The starting design was a nanobody modelled against the large ribosomal subunit protein uL22 from an unclassified Spirochaetota bacterium, and it met that target with both its loops and its framework.

Target sequence: MEAKAIGKYFRISAMKLRKVINLIREMSVSDALAILKVMPNKGARIAFKVIHSARANFKDVNREVSADGLVIKSICADEAPVLKRFLPRARGRADMMRKQNAHLTVVVALPAPEEKK

Starting nanobody: QVQLVESGGGVVQTGDSLMLSCTVSGHIPSINIMGWFRQTPRKQREFVAAIANEDGKEIYGNSVKGRFTVSRDNAKNMVYLRMNSLKPEDTAVYFCAVILFPRVGGRLDLILAYWGQGTQVTVSS

Folding the sequences together gives this model.
């Protein structure tokens, strides 16, 4: 049992977003949300939003199943597609700021049952 | 630049208490989070506890809530983990961690994470 959420075109570089998600990769959803909530950076707010949506999607589909045990199965940041245009200008000082965007994909799942000793 | 040294690990029995300490050295921006993670051979690294410097908010992993307490001493640049009612499941290498939020151009967009070498805690049944 799993659920997915995708957020697209967040105004952040994929590199900056990856630094946040690398800290919380494979954590429980509840633990990840708790630590992200106290982080003051934009990447943490984005990650919180998408992870929270993935949990909500799980609960919508699996109403009879508790979401308390959810873990982050996968979390990936990708660069959003950018349509680039080149104008005749001096190189090395392209004053037009390229707006870096990222997509964030989160999959949450219940962990596989562990065999007890 | 930033160095973390854990101490206080050891072998204890079920039900015992233990306190871990972490000394943090180097330049620490005022906006930071200090905390603890743990690693077992069978599982990926697990969040244990953290404390935010700015407002003192404590965050606990669900598996340790009610049993462990995180605290810090800013005068000594130390962070602590008091572990009560220890169980065999708490056996792990415990890592001190510091997450820094350096201000660059007036913004808090960057994060830097530093990890200690870890200290072994073993809880016998």
């Amino acid at each position: 049992m799993e659920a997915k959420a995708i957020g697209k075109y967040f105004r952040i570089s994929a590199m900056k977003l990856r630094k946040v998600i690398n800290l919380i990769r494979e954590m429980s959803v509840s633990d990840a949300l708790a630590i992200l909530k106290v982080m003051p950076n934009k990447g943490a707010r984005i990650a919180f939003k998408v992870i929270h949506s993935a949990r909500a999607n799980f609960k919508d589909v699996n109403r009879e199943v508790s979401a308390d045990g959810l873990v982050i199965k996968s979390i990936c940041a990708d660069e959003a597609p950018v349509l680039k245009r080149f104008l005749p200008r001096a190189r090395g000082r392209a004053d037009m700021m390229r707006k870096q965007n990222a997509h964030l994909t989160v999959v949450v799942a219940l962990p596989a049952p562990e065999e007890k000793k | 630049q930033v160095q973390l040294v854990e101490s206080g690990g050891g072998v204890v029995q079920t039900g015992d208490s233990l306190m871990l300490s972490c000394t943090v050295s180097g330049h620490i921006p005022s906006i930071n989070i200090m905390g603890w993670f743990r690693q077992t051979p069978r599982k990926q690294r697990e969040f244990v506890a953290a404390i935010a410097n700015e407002d003192g908010k404590e965050i606990y992993g669900n598996s340790v809530k009610g049993r462990f307490t995180v605290s810090r001493d800013n005068a000594k640049n130390m962070v602590y983990l008091r572990m009560n009612s220890l169980k065999p499941e708490d056996t792990a290498v415990y890592f001190c961690a510091v997450i820094l939020f350096p201000r660059v151009g007036g913004r808090l967009d960057l994060i830097l994470a530093y990890w200690g070498q870890g200290t072994q805690v073993t809880v016998s049944s």

Numbering ran sequentially along each chain, not by an antibody scheme. In CDR3, F101 and L108 lay against the target loop around P40, D109 paired with target K16, and I99 and I111 reached the helix bearing V20 and L23. Binder I33 in CDR1 and K57 and I59 in CDR2 gathered around target V38. From the framework, F47 covered target M27, D31 and I35, W115 touched L23, and Q44 and N62 supplied hydrogen bonds. All structures and effects described here were computed, not measured.

The first candidate, F101->M + L110->P, altered CDR3. F101 had rested on target M39, P40 and N41, while L110 had no lasting contact. Predicted affinity decreased, and the starting design remained the baseline. M101 kept M39 and P40 but lost N41. Elsewhere, binder I31 and F37 gained contacts, while Q44 left target E26 and I111 left K19. Losing the ring or constraining the loop with proline could each have shifted the fit.

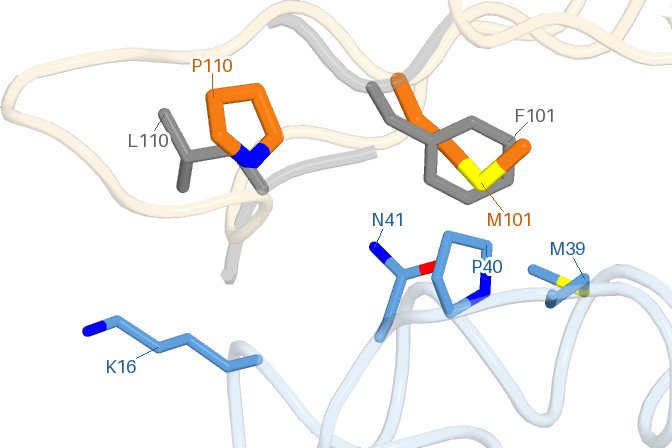
F101->M + L110->P near target K16, M39, P40 and N41, with old side chains gray, new ones orange and target residues blue. These views use one predicted model apiece and draw its polar contacts as dashes; the discussion ignores those that don't recur across predictions.

I111->V shortened a CDR3 side chain that had touched target K19, V20, M39 and N41. The replacement was predicted to be tolerated, but was not kept. Valine reached only M39 and N41, suggesting that isoleucine's contacts with the helix had added little.

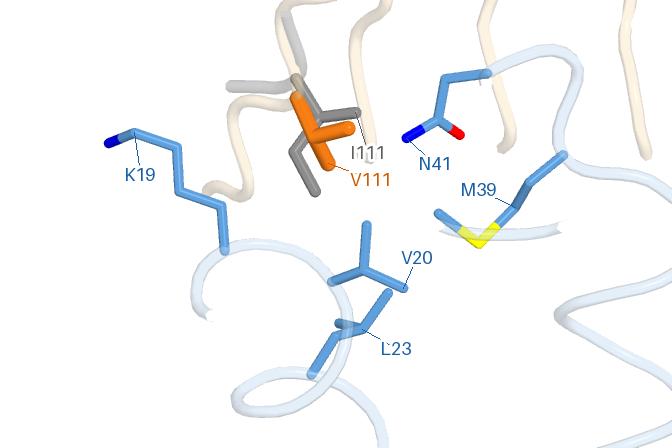
I111->V beside target K19, V20, L23, M39 and N41.

I111->L moved the branch point of that same side chain, which lay between target K19 and V20 on the helix and M39 and N41 on the loop. Predicted affinity increased, and this candidate became the baseline. Leucine's only steady partner in this model was V20, so the contacts did not explain the gain. Its shape may have fitted with less strain.

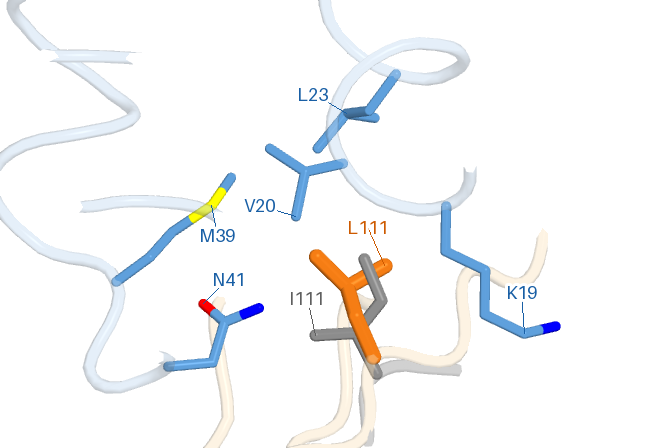
I111->L among target K19, V20, L23, M39 and N41.

F101->Y + L108->F added a hydroxyl to the ring lying on target M39, P40 and N41, and enlarged the leucine touching P40. The pair was predicted to be damaging. Y101 retained P40 and hydrogen-bonded to N41 but lost M39, while F108 left P40 and only grazed N41. The new polar bond apparently did not make up for the lost nonpolar packing, though neither replacement could be blamed alone.

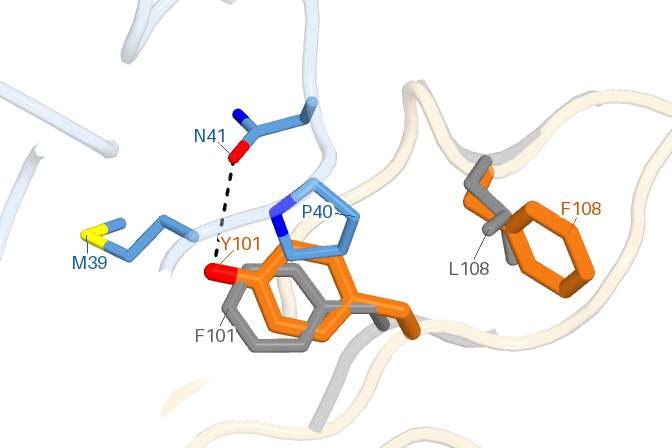
F101->Y + L108->F at target M39, P40 and N41.

F101->V + L108->F put a small branched residue in place of the ring on target M39, P40 and N41, again with phenylalanine replacing the leucine on P40. Predicted affinity decreased sharply. V101 missed M39, F108 merely brushed N41 and K42, and binder I31 came into contact with P40. Valine was probably too short to cover the loop as the ring had.

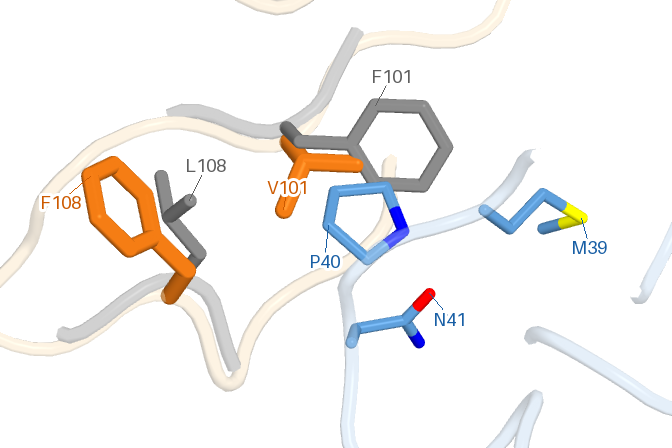
F101->V + L108->F facing target M39, P40 and N41.

D109->S + L111->E removed the acid that formed a salt bridge with target K16 and placed another where leucine had touched V20. This combination was predicted to be damaging. Neither new residue held a steady contact, and binder W115 lost target L23, although binder L110 settled against K19 and V20. A carboxylate is costly to bury beside valine, which offered one plausible reason, but its effect was not separated from that of the serine.

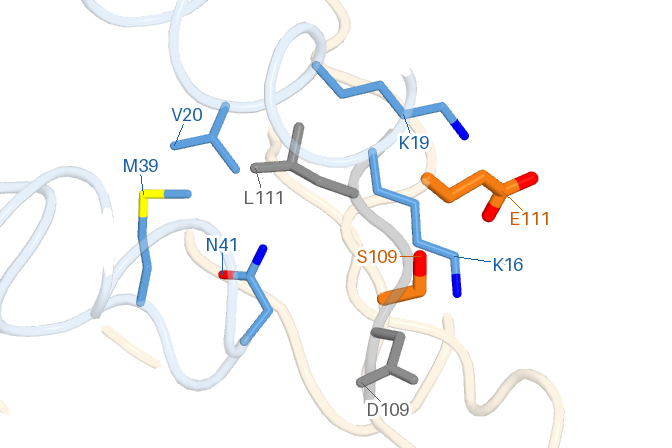
D109->S + L111->E with target K16, K19, V20, M39 and N41.

In F101->Y + D109->S, the replacements fell on the ring covering target M39, P40 and N41 and on the acid paired with K16. Predicted affinity decreased relative to the baseline. Tyrosine again gave up M39 and hydrogen-bonded to N41, and serine hydrogen-bonded to K16. Target L23 gained binder L111 as a neighbour but lost W115. With both tyrosine candidates faring poorly, the departure from M39 was a reasonable suspect, although tyrosine was never tested alone.

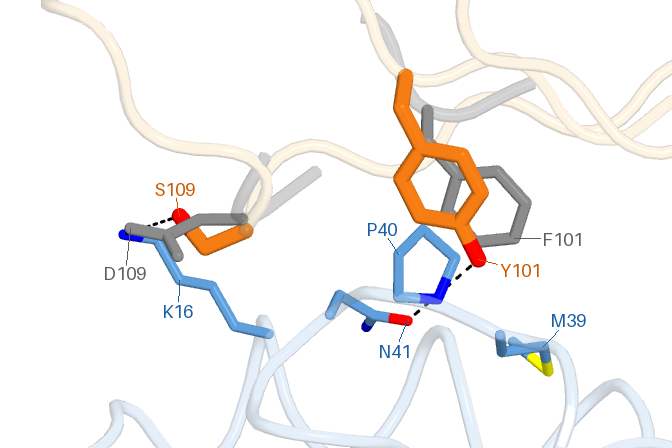
F101->Y + D109->S near target K16, M39, P40 and N41.

F101->D + L110->S made two hydrophobic CDR3 positions polar. F101 had covered target M39, P40 and N41, and in this baseline L110 leaned on K16. The candidate was predicted to be severely damaging. The nanobody could not be placed reliably, so no new contacts could be read. A charge facing the largely nonpolar methionine and proline was the likely difficulty.

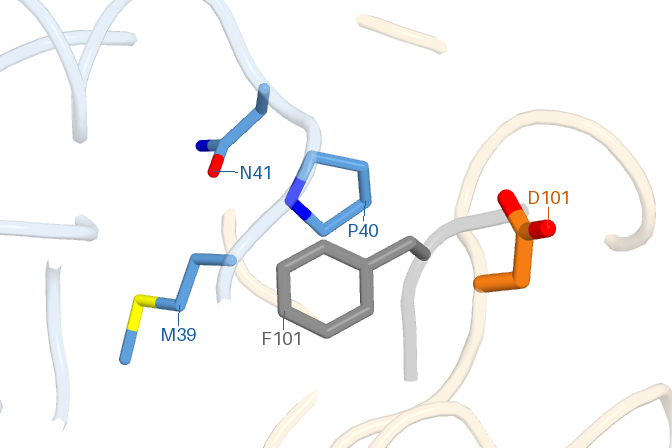
F101->D laid onto the baseline's pose, beside target M39, P40 and N41.

F101->E + D109->A substituted a longer acid for the ring on target M39, P40 and N41, and trimmed the partner of K16 to alanine. A large decrease in predicted affinity followed. Once more there was no trustworthy arrangement of the complex. The result was consistent with this target loop disfavouring an acid, though the alanine may have contributed.

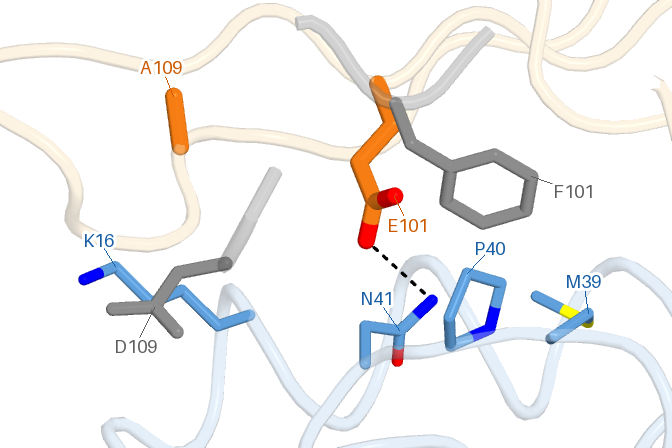
F101->E + D109->A shown with target K16, M39, P40 and N41.

I99->L + L112->E changed residues near opposite ends of CDR3. I99 had touched target L23, whereas L112 had no persistent partner. The pair was predicted to be advantageous, and both replacements joined L111 in the baseline. L99 still touched L23, and E112 made no steady contact. The only new proximity put binder E46 near target D31, a pairing of like charges unlikely to help. The contacts therefore left the gain unexplained, and neither replacement could take the credit alone.

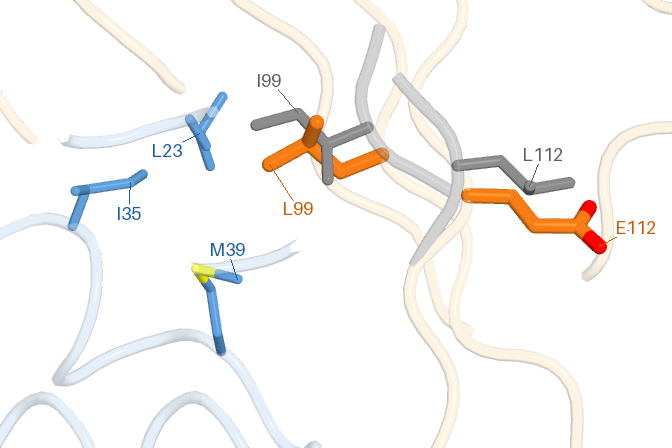
I99->L + L112->E with target L23, I35 and M39.

F101->L, made alone, exchanged the ring on target M39, P40 and N41 for a smaller side chain that was still hydrophobic. Predicted affinity decreased steeply. Leucine kept P40 and N41 but lost M39, while binder I31 reached P40 and binder L110 shifted from target K16 to K19. This candidate isolated position 101 and suggested that hydrophobicity was not enough there: the reach and flat face of phenylalanine probably mattered.

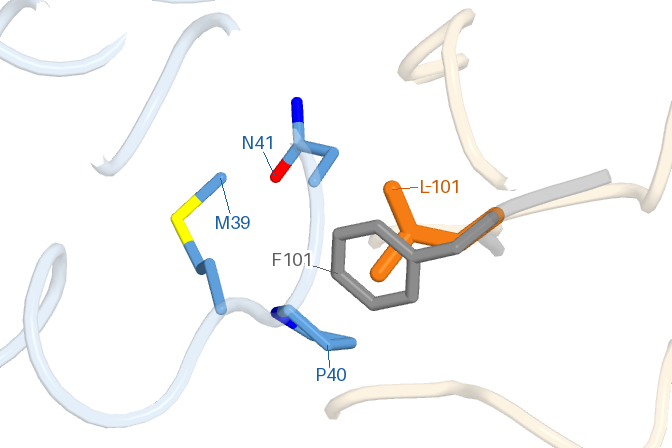
F101->L against target M39, P40 and N41.

P29->S replaced a CDR1 proline that had no regular contact with the target. Predicted affinity was essentially unchanged, and the baseline kept proline. Serine found no partner either, as might be expected of a position outside the interface.

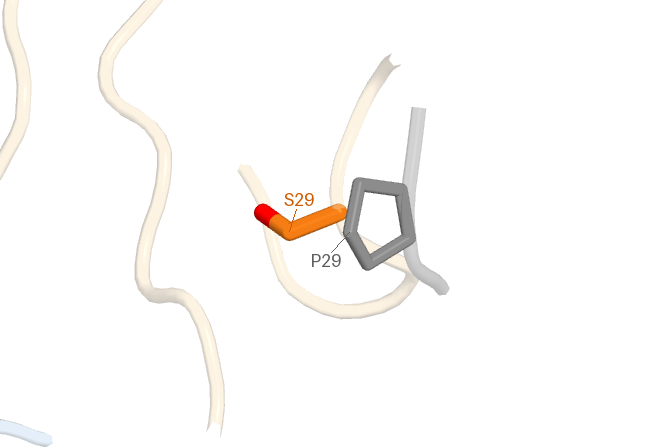
P29->S, with no target residue near enough to be drawn.

L110->S was then tried by itself, removing the leucine that leaned on target K16. It was predicted to be tolerated and was not carried forward. Serine only skimmed K16 and N41, so the leucine's packing seemed dispensable. Although the baseline had since changed, this pointed to the aspartate as the main problem in F101->D + L110->S.

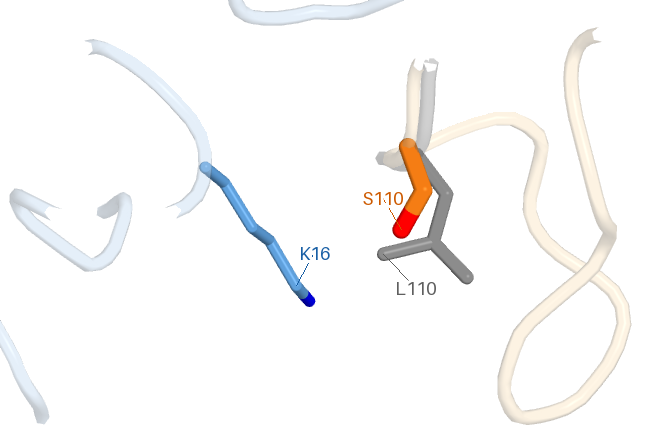
L110->S next to target K16.

D109->L put a nonpolar side chain in place of the acid that lay against target K16 and formed a salt bridge with it. Predicted affinity held about level, and aspartate stayed in the baseline. Leucine lay against both K16 and K42. Packing on the lysines' hydrocarbon stems may have compensated for the lost charge pair, or the salt bridge may have been worth little.

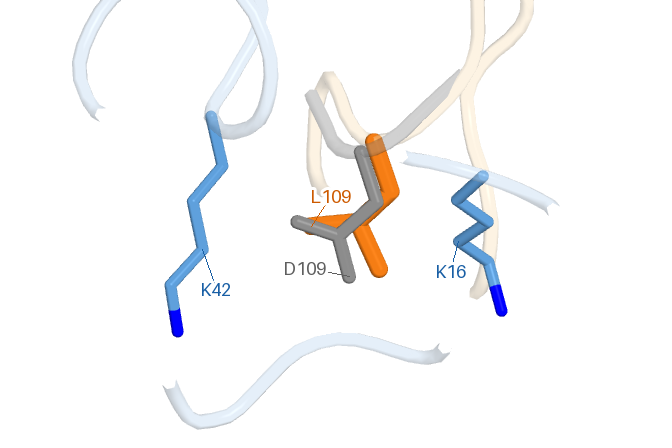
D109->L with target K16 and K42.

I59->Y introduced a large aromatic residue in CDR2, where isoleucine had sat on target A34 and V38. The replacement was predicted to be damaging. Tyrosine retained only V38, binder K57 lost its own contact with V38, and binder E46 was no longer close to target D31. The ring was probably too bulky to sit snugly against this helix.

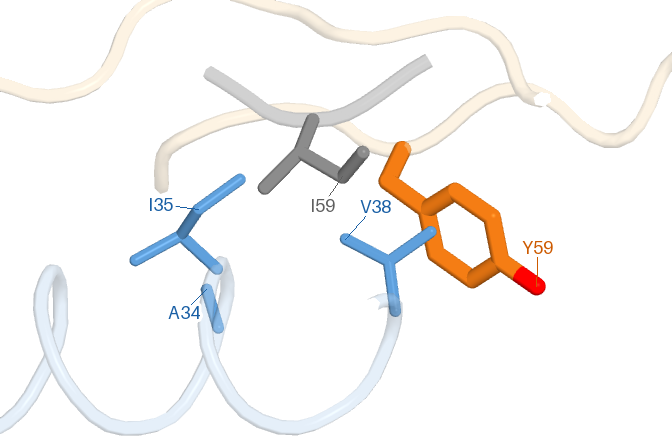
I59->Y beside target A34, I35 and V38.

The best design overall carried I99->L + L111 in place of isoleucine + L112->E. Its predicted affinity was far above that of the starting design, and its interface was modelled with confidence.

Final nanobody: QVQLVESGGGVVQTGDSLMLSCTVSGHIPSINIMGWFRQTPRKQREFVAAIANEDGKEIYGNSVKGRFTVSRDNAKNMVYLRMNSLKPEDTAVYFCAVLLFPRVGGRLDLLEAYWGQGTQVTVSS

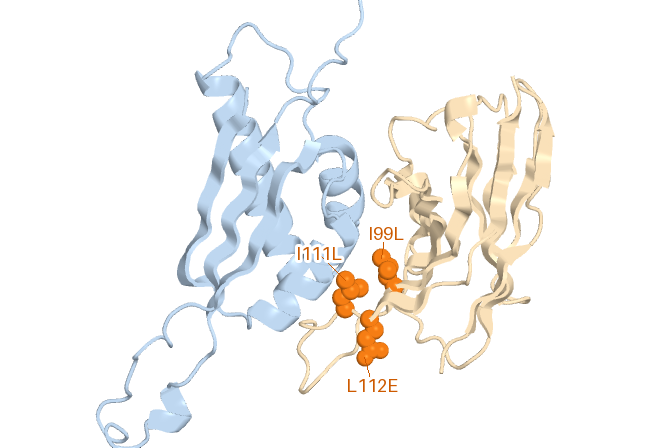
The whole final complex, with the target pale blue, the binder pale orange and the side chains from I99->L + I111->L + L112->E as orange spheres.

The predictions favoured a binder that covered the target's nonpolar surface with closely fitting side chains. The clearest preference was phenylalanine at binder position 101, spanning target M39, P40 and N41. Leucine was the best residue tried at 111, near target V20 and M39, and isoleucine suited 59 better than tyrosine, on A34 and V38. L99, against target L23, was favoured together with E112, but only as a pair. Binder I33, F37, F47 and W115 supplied further packing and Q44 and N62 hydrogen bonds, though none of these was varied.

There was more freedom at binder positions 29 and 110, which accepted serine, and at 109, which accepted leucine. The predictions argued against a smaller aliphatic residue at 101 and a bulky ring at 59. On the weaker evidence of paired replacements, they also discouraged acids at 101 or 111, methionine or tyrosine at 101, and phenylalanine at 108.